Fitting an antibody to a Thiocystis violacea protein

The surface this antibody covers is formed by two short helices and their neighbouring loops, with a hydrophobic middle and aspartates on either side. It belongs to the uncharacterized 76.5 kDa protein in the phbC 3' region of Thiocystis violacea, and the sequence here may be one domain of that protein.

Target sequence: RILILEQDASHAKKIASLLATIGMETLVVDDPMKILARMQAFRPNLVLMDLYLPGATGSELTTIIRDHDDFYGIPILFLSQEADLDKQLAALKAGGDGFIKKPVSREALIAAVEYRM

Starting antibody variable domains: VH: EVQLVESGGGLVQPGGSLRLSCTASGFTVSSNYMSWVRQAPGKGLEYIGYIASGGSTDYASWANGRFTISKDNTKNTVDLQMNSLRAEDTAVYYCARDKMGYFYAFDIWGQGTLVTVSS VL: ALVMTQSPSSLSASVGDRVTITCQASQTITSYLAWYQQKPGKVPKLLIYAASTLQSGVPSRFSGSGYGTDFTLTISSLQPEDVATYYCQQSFSLPREYTFGGGTKVEIK

The predicted pose of the binder on its target:
Amino acid sequence: RILILEQDASHAKKIASLLATIGMETLVVDDPMKILARMQAFRPNLVLMDLYLPGATGSELTTIIRDHDDFYGIPILFLSQEADLDKQLAALKAGGDGFIKKPVSREALIAAVEYRM
Amino acid sequence: EVQLVESGGGLVQPGGSLRLSCTASGFTVSSNYMSWVRQAPGKGLEYIGYIASGGSTDYASWANGRFTISKDNTKNTVDLQMNSLRAEDTAVYYCARDKMGYFYAFDIWGQGTLVTVSS
Amino acid sequence: ALVMTQSPSSLSASVGDRVTITCQASQTITSYLAWYQQKPGKVPKLLIYAASTLQSGVPSRFSGSGYGTDFTLTISSLQPEDVATYYCQQSFSLPREYTFGGGTKVEIK
Repeated sequence: RILILEQDASHAKKIASLLATIGMETLVVDDPMKILARMQAFRPNLVLMDLYLPGATGSELTTIIRDHDDFYGIPILFLSQEADLDKQLAALKAGGDGFIKKPVSREALIAAVEYRM
Repeated sequence: EVQLVESGGGLVQPGGSLRLSCTASGFTVSSNYMSWVRQAPGKGLEYIGYIASGGSTDYASWANGRFTISKDNTKNTVDLQMNSLRAEDTAVYYCARDKMGYFYAFDIWGQGTLVTVSS
Repeated sequence: ALVMTQSPSSLSASVGDRVTITCQASQTITSYLAWYQQKPGKVPKLLIYAASTLQSGVPSRFSGSGYGTDFTLTISSLQPEDVATYYCQQSFSLPREYTFGGGTKVEIK
């Protein structure tokens, strides 16, 4: 069960389709405000998240998730175009478990997701 | 300077409708979450609903069906359409900026606009 | 529904006093709590978010503490300009439906 937060809806669908081909159930969250409600209903095993989302950052959402008694232990893997190492490190300090810089191959994305599960 | 200004309040009869407007300056409604909150005279605060940066909305259960939030990114405004108004809807109506990074706290509030529902 | 019980409903204190206001949630809200100040005739102003983080521009005499169900707003040395009603607000409930405490009116003796 993979929860996907991606600023580009087209790219979010591509990620969801890719993960579905290897038997993973996915949910794309289009409104970051609803992330906790979606996590409660979907019960993800991993969150795949961009650093930059409509009205929020991935780091802000990570802080919220890590403070929540029900969700604090769920792996968070960032997938983002952000190349600045200080910003990548800040995301990991907020509680992320890994960072993948775009672009990434299909095989590398699958491997990174499977490793965190 | 970051500011929110509500307008459109006034006297309306029971069963009537009213449209409130909130103008943002110093930031864009297209990049933020905006909420409406009301306060009846001498009473506490009551949440109404929000509009997302992307335009989707959600409402408190008591407001669903009677109140509609919309926005105009080019005018940098958020509106509250209120229908089927009742005496208990008499309140000062505030718009506020909703910040996820502040654990969904409202960091900026407008001055409010008074709606009075009376015969 | 998640209920926020705020106490006391009102209090009176002297300038320089330490003032404590409490807020209790009917179920855990972790740190999803904000405090607001509303001076007479004014709009609410955010003081504290995430239970204990002071909003920029808020005097350091204000502090917040708590986690789970029990939360406290403290004014270490009450000033005349702190006359206001103080509200707590939870942001934890799902679906998202913010709930405010009933308010605490603070006055000077």

All structures and binding outcomes here come from computation, not from measurement. Antibody residues carry H: for the heavy chain or L: for the light chain, and numbering runs sequentially along each chain. Residues without a prefix belong to the target, so H68 is a target histidine. Each trial edits the parent sequence, meaning the best design so far, and is compared with it.

Trial 1. H:F103Y and L:L94W enlarge two hydrophobic side chains. H:F103, in the CDR-H3 loop, rests against T63, I64 and D67, while L:L94, in CDR-L3, meets L36, A37 and Q40. The modelled interface deteriorates sharply, and the edits are dropped. The antibody can no longer be placed reliably on the target. Either site may lack room for the extra bulk.

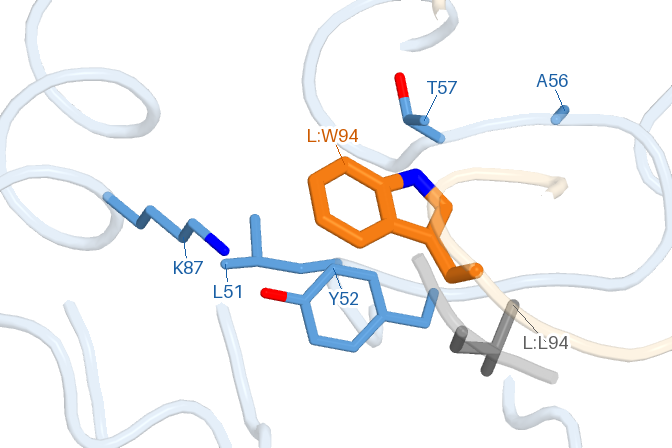
L:L94W near L51, Y52, A56, T57 and K87, with the parent overlaid on the new pose (old side chain gray, new one orange, target residues blue). The close-ups each come from a single predicted structure, whose polar contacts are dashed; a bond that most other predictions lack is treated as absent in the text.

Trial 2. L:F92D and L:R96M both alter CDR-L3, where the phenylalanine lies against H68 and the arginine only grazes M33 and L36. The predicted effect is strongly negative, so the parent sequence stays. No dependable binding geometry emerges. Both edits make the loop more negative, which may be unwelcome near D67 and D69, and the ring beside H68 is also gone.

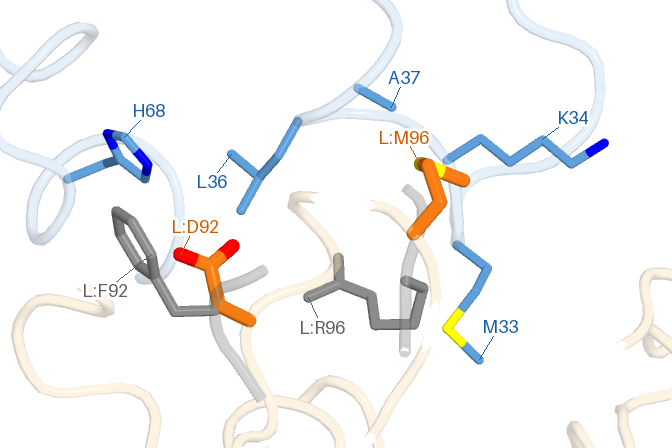
L:F92D and L:R96M with M33, K34, L36, A37 and H68.

Trial 3. L:T28S trims a CDR-L1 residue with no steady target contact, and L:F92Y adds a hydroxyl to the ring against H68. The pair is predicted to stabilize the complex, and both edits enter the parent sequence. L:Y92 keeps the packing and adds a hydrogen bond to H68, while L:S28 brushes D69. Nearby, L:T30 gains a hydrogen bond to the D67 backbone, and framework residue L:Y67 loses its bond to D69. Adding a polar contact without sacrificing the ring could explain the gain, though neither edit is tested alone.

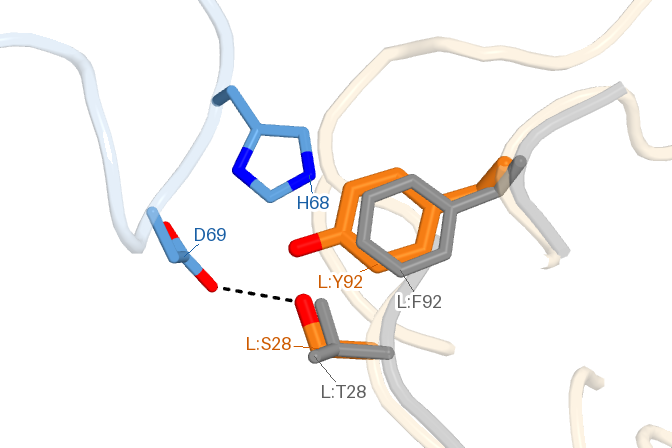
L:T28S and L:F92Y with H68 and D69.

Trial 4. L:S28D replaces the serine at the edge of D69, and L:Y92F removes the hydroxyl from the ring that bonds to H68. The modelled interaction gets much weaker, and neither edit is kept. The new contacts are uncertain, but repulsion between the added aspartate and D69 is a plausible cause, perhaps compounded by the missing hydroxyl.

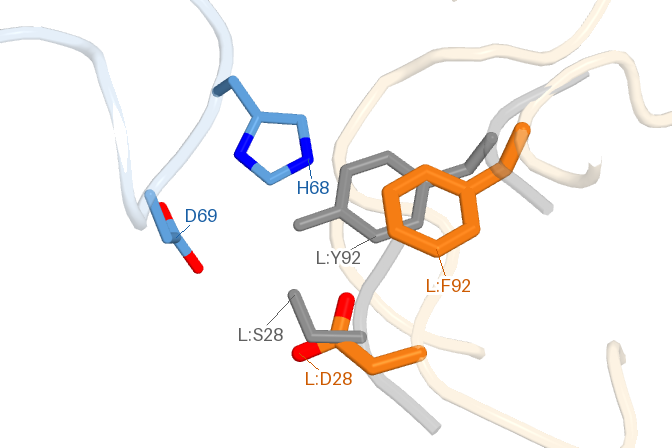
L:S28D and L:Y92F with H68 and D69.

Trial 5. L:Y92L, on its own, puts a branched aliphatic side chain in place of the tyrosine that contacts and bonds to H68. This is predicted to destabilize the complex severely, so the tyrosine stays. The variant has no trustworthy pose. Hydrophobicity alone seems insufficient here, since leucine offers the histidine neither a flat ring nor a hydroxyl.

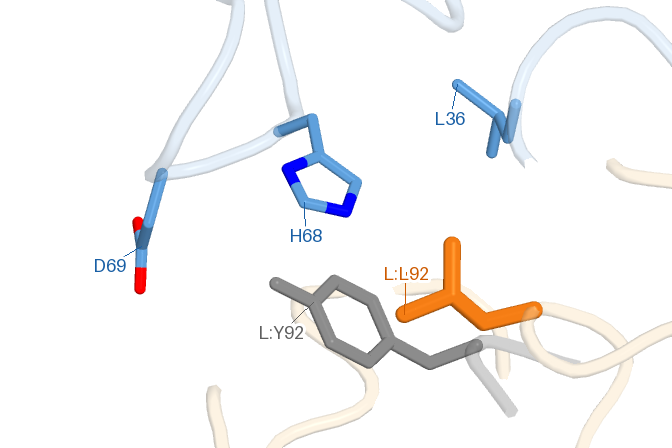
L:Y92L with L36, H68 and D69.

Trial 6. H:Y104L makes the same substitution in CDR-H3, where the tyrosine lies across M33 and I64. The predicted effect is large and negative, and the edit is discarded. Without a reliable structure the reason is an inference, but leucine probably lacks the reach and broad face to span these residues in the hydrophobic middle.

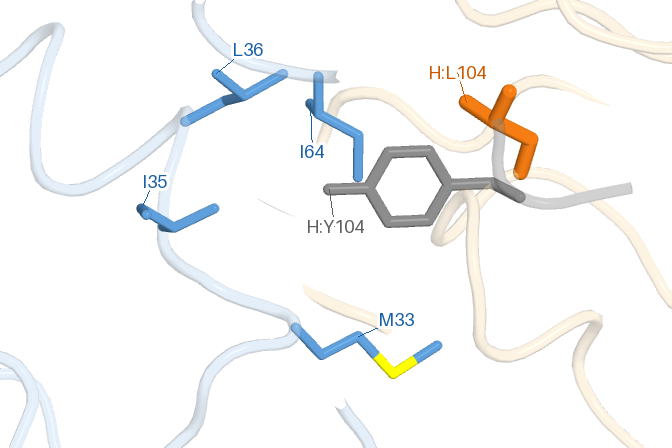
H:Y104L with M33, I35, L36 and I64.

Trial 7. L:Y92F removes the hydroxyl beside H68, while L:L94V shortens the leucine touching L36, A37 and Q40. The modelled interface deteriorates badly, leaving the parent sequence unchanged. No convincing arrangement of the complex appears. Valine may be too short to reach the helix, although its effect cannot be separated from that of the lost hydroxyl.

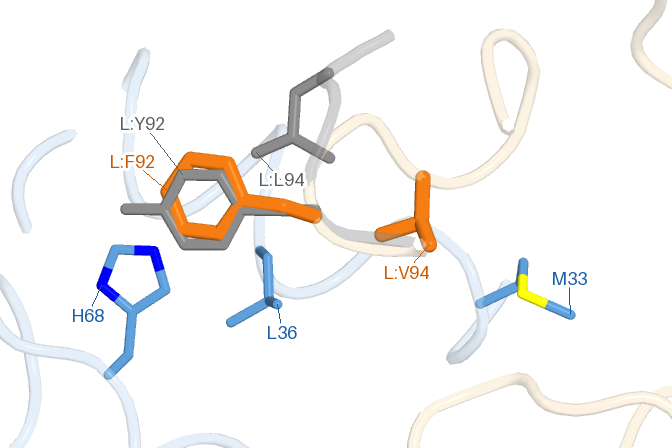
L:Y92F and L:L94V with M33, L36 and H68, the parent overlaid on the new pose.

Trial 8. H:G101S adds a side chain to a CDR-H3 glycine that skims E60, and L:Y92F again alters the ring bonded to H68. Together they make the modelled interaction far weaker and are set aside. The antibody's placement becomes uncertain. Serine could crowd the loop or restrict its backbone, but the light-chain edit may contribute too.

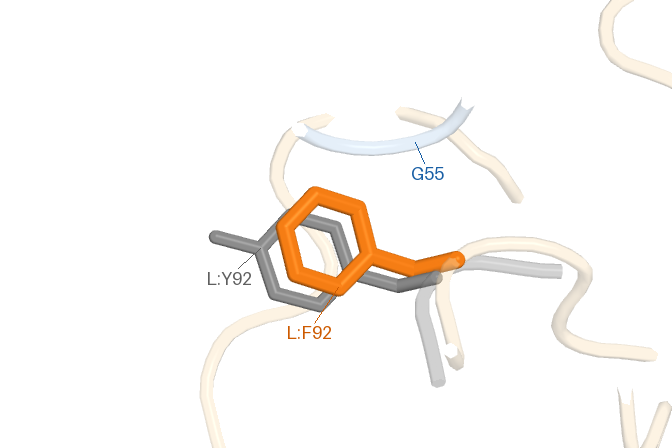
L:Y92F with G55, the parent overlaid on the new pose.

Trial 9. H:M100W puts a large, rigid ring system in CDR-H3, where methionine touches P32, M33, A56 and L61. The modelled interaction gets stronger, and the edit joins the parent sequence. Tryptophan retains those partners, reaches L53 and G55, and hydrogen-bonds to the P54 backbone. Elsewhere, H:Y104 now meets L36 and L:Y32 meets H68. The indole probably fills this hydrophobic area more completely, and it brings a hydrogen-bond donor that the methionine side chain lacks.

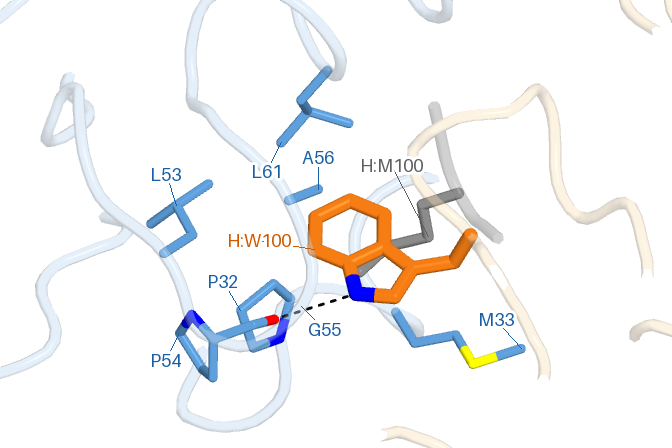
H:M100W with P32, M33, L53, P54, G55, A56 and L61.

Trial 10. H:A52F and H:D58Y introduce rings at CDR-H2 positions that lightly touch D31 and K34, respectively, while L:Y92I replaces the ring against H68. The combination is predicted to destabilize the complex greatly and is not retained. Its contacts cannot be read with confidence. Isoleucine may share the shortcomings of leucine in trial 5, so this says little about either heavy-chain edit.

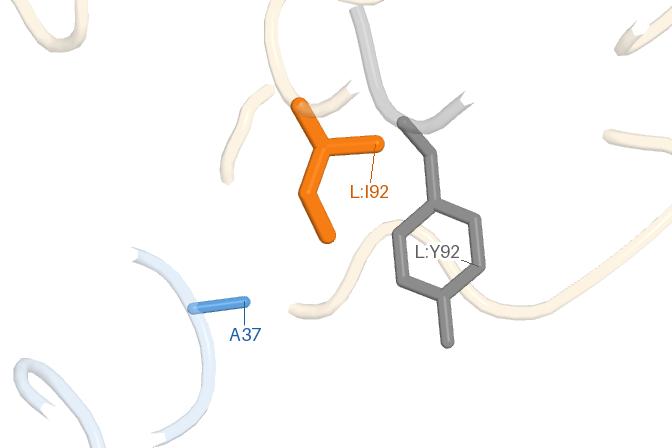
L:Y92I with A37, the parent overlaid on the new pose.

Trial 11. H:G101L changes only the glycine, which now sits in glancing contact with G55, A56, E60 and I64. A steep deterioration of the modelled interface follows, and glycine is kept. The variant finds no well-defined pose. There may be too little space for a side chain, or the loop may need a backbone shape that glycine adopts most easily.

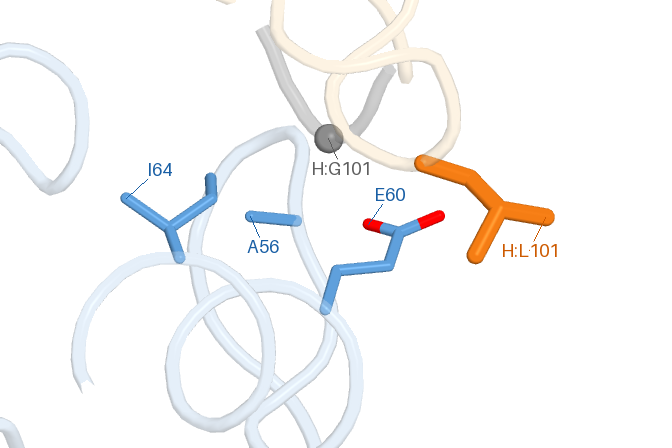
H:G101L with A56, E60 and I64.

Trial 12. H:Y50H, H:A52F and H:G101Y come together. In CDR-H2, H:Y50 hydrogen-bonds to D31 and leans on M33, while H:A52 grazes D31. H:G101 lies close to G55, A56, E60 and I64. The predicted effect is heavily negative, and the parent sequence stands. No reliable contacts can be assigned. Crowding at the glycine position would fit trial 11, and the shorter histidine may also fail to reach D31.

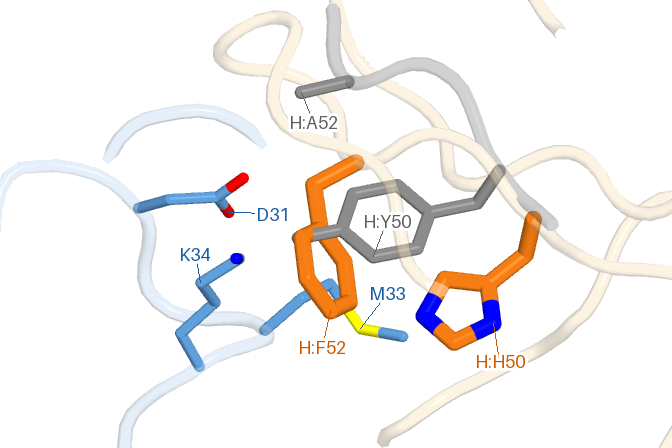
H:Y50H and H:A52F with D31, M33 and K34.

Trial 13. H:A52Y, L:T30S and L:R96P each alter a different loop. The alanine has only faint contact with D31, as does the arginine with M33, while the CDR-L1 threonine bonds to the D67 backbone and touches D69. The modelled interface improves slightly, and all three edits pass into the parent sequence. H:Y52 settles against P54 and L:P96 against M33. L:S30 keeps the backbone bond and shifts its packing to D67. Hydrogen bonds also form from H:Y33 and H:Y104 to the M33 backbone, and between the backbones of H:G101 and G55. A snugger fit may explain the small gain, but no single edit can take the credit.

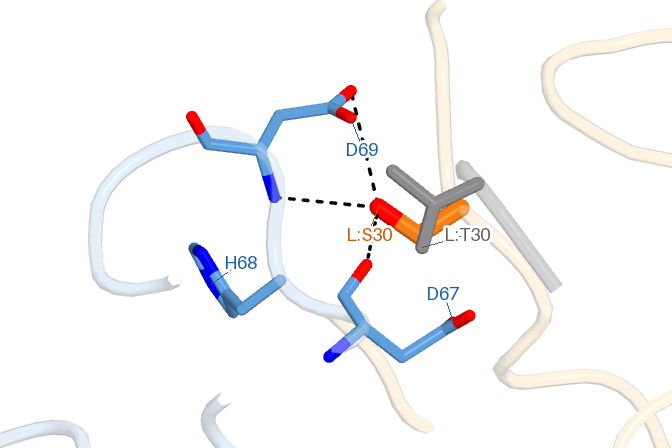
L:T30S with D67, H68 and D69.

Trial 14. H:Y52A and L:S30T reverse the edits beside P54 and D67, and L:Y98E replaces a CDR-L3 tyrosine resting on M33. The modelled interaction becomes much weaker, so none is adopted. The resulting pose is unreliable. Since alanine and threonine were tolerated in earlier parents, the likeliest cause is a charged glutamate replacing a ring beside hydrophobic M33, though that edit is not isolated.

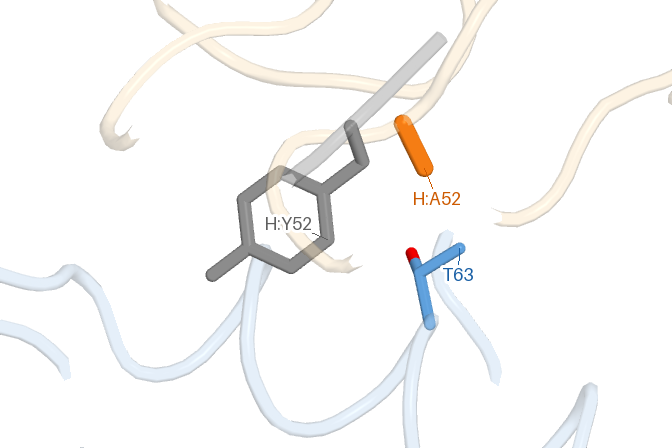
H:Y52A with T63, the parent overlaid on the new pose.

Trial 15. H:K99L replaces a CDR-H3 lysine that only just reaches G55. The edit is predicted to destabilize the complex, less drastically than the other setbacks, and lysine remains. Leucine makes no steady target contact. H:W100 gains packing against P54, but hydrogen bonds are lost between H:G101 and G55, H:Y104 and M33, and L:S31 and D67. The lysine may therefore act indirectly, helping to hold the loop in position.

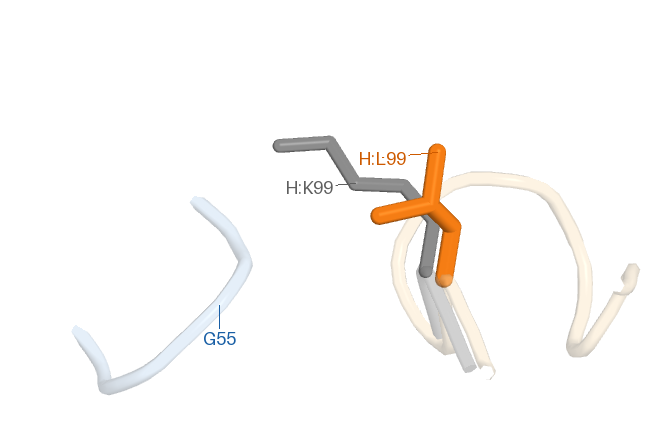
H:K99L with G55.

The best design overall is the one from trial 13, carrying H:A52Y, H:M100W, L:T28S, L:T30S, L:F92Y and L:R96P. Its modelled interaction is much stronger than that of the starting antibody, although confidence in the predicted interface is only moderate.

Final sequences: VH: EVQLVESGGGLVQPGGSLRLSCTASGFTVSSNYMSWVRQAPGKGLEYIGYIYSGGSTDYASWANGRFTISKDNTKNTVDLQMNSLRAEDTAVYYCARDKWGYFYAFDIWGQGTLVTVSS VL: ALVMTQSPSSLSASVGDRVTITCQASQSISSYLAWYQQKPGKVPKLLIYAASTLQSGVPSRFSGSGYGTDFTLTISSLQPEDVATYYCQQSYSLPPEYTFGGGTKVEIK

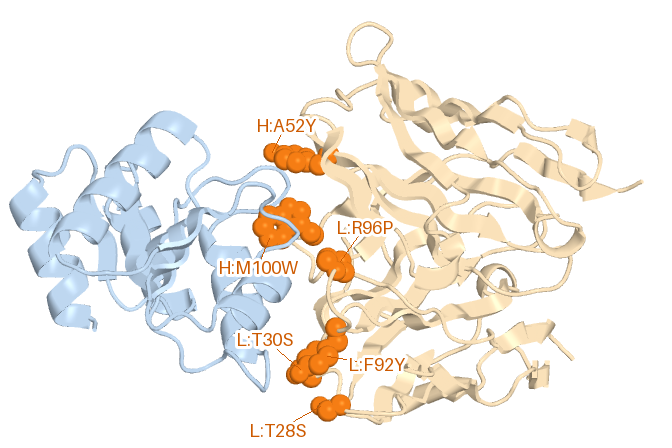
The whole final complex, with the target in pale blue, the antibody in pale orange and side chains that differ from the start as orange spheres.

For this target, the predictions favor broad aromatic side chains over the hydrophobic middle. H:W100 spans the area from P32 and M33 to L53 and L61, and H:Y104 covers M33, L36 and I64. Single edits support both choices. H:F103, L:Y32, L:L94, L:P96 and L:Y98 complete the packing, though their individual importance is less certain.

At the edges, the modelled interface relies on tyrosines and serines. H:Y33, H:Y50 and H:S56 hydrogen-bond to D31, while the CDR-L1 serines and L:Y67 engage D67 and D69. Against H68 the predictions favor a ring, with L:Y92 the best-supported choice, even though its hydrogen bond does not persist in the final model.

The predictions also favor leaving H:G101 and H:K99 as they are. They argue against swapping L:Y92 or H:Y104 for an aliphatic residue. More tentatively, because the evidence comes from combined edits, they discourage resizing L:L94 or placing acidic side chains near D69, H68 or M33.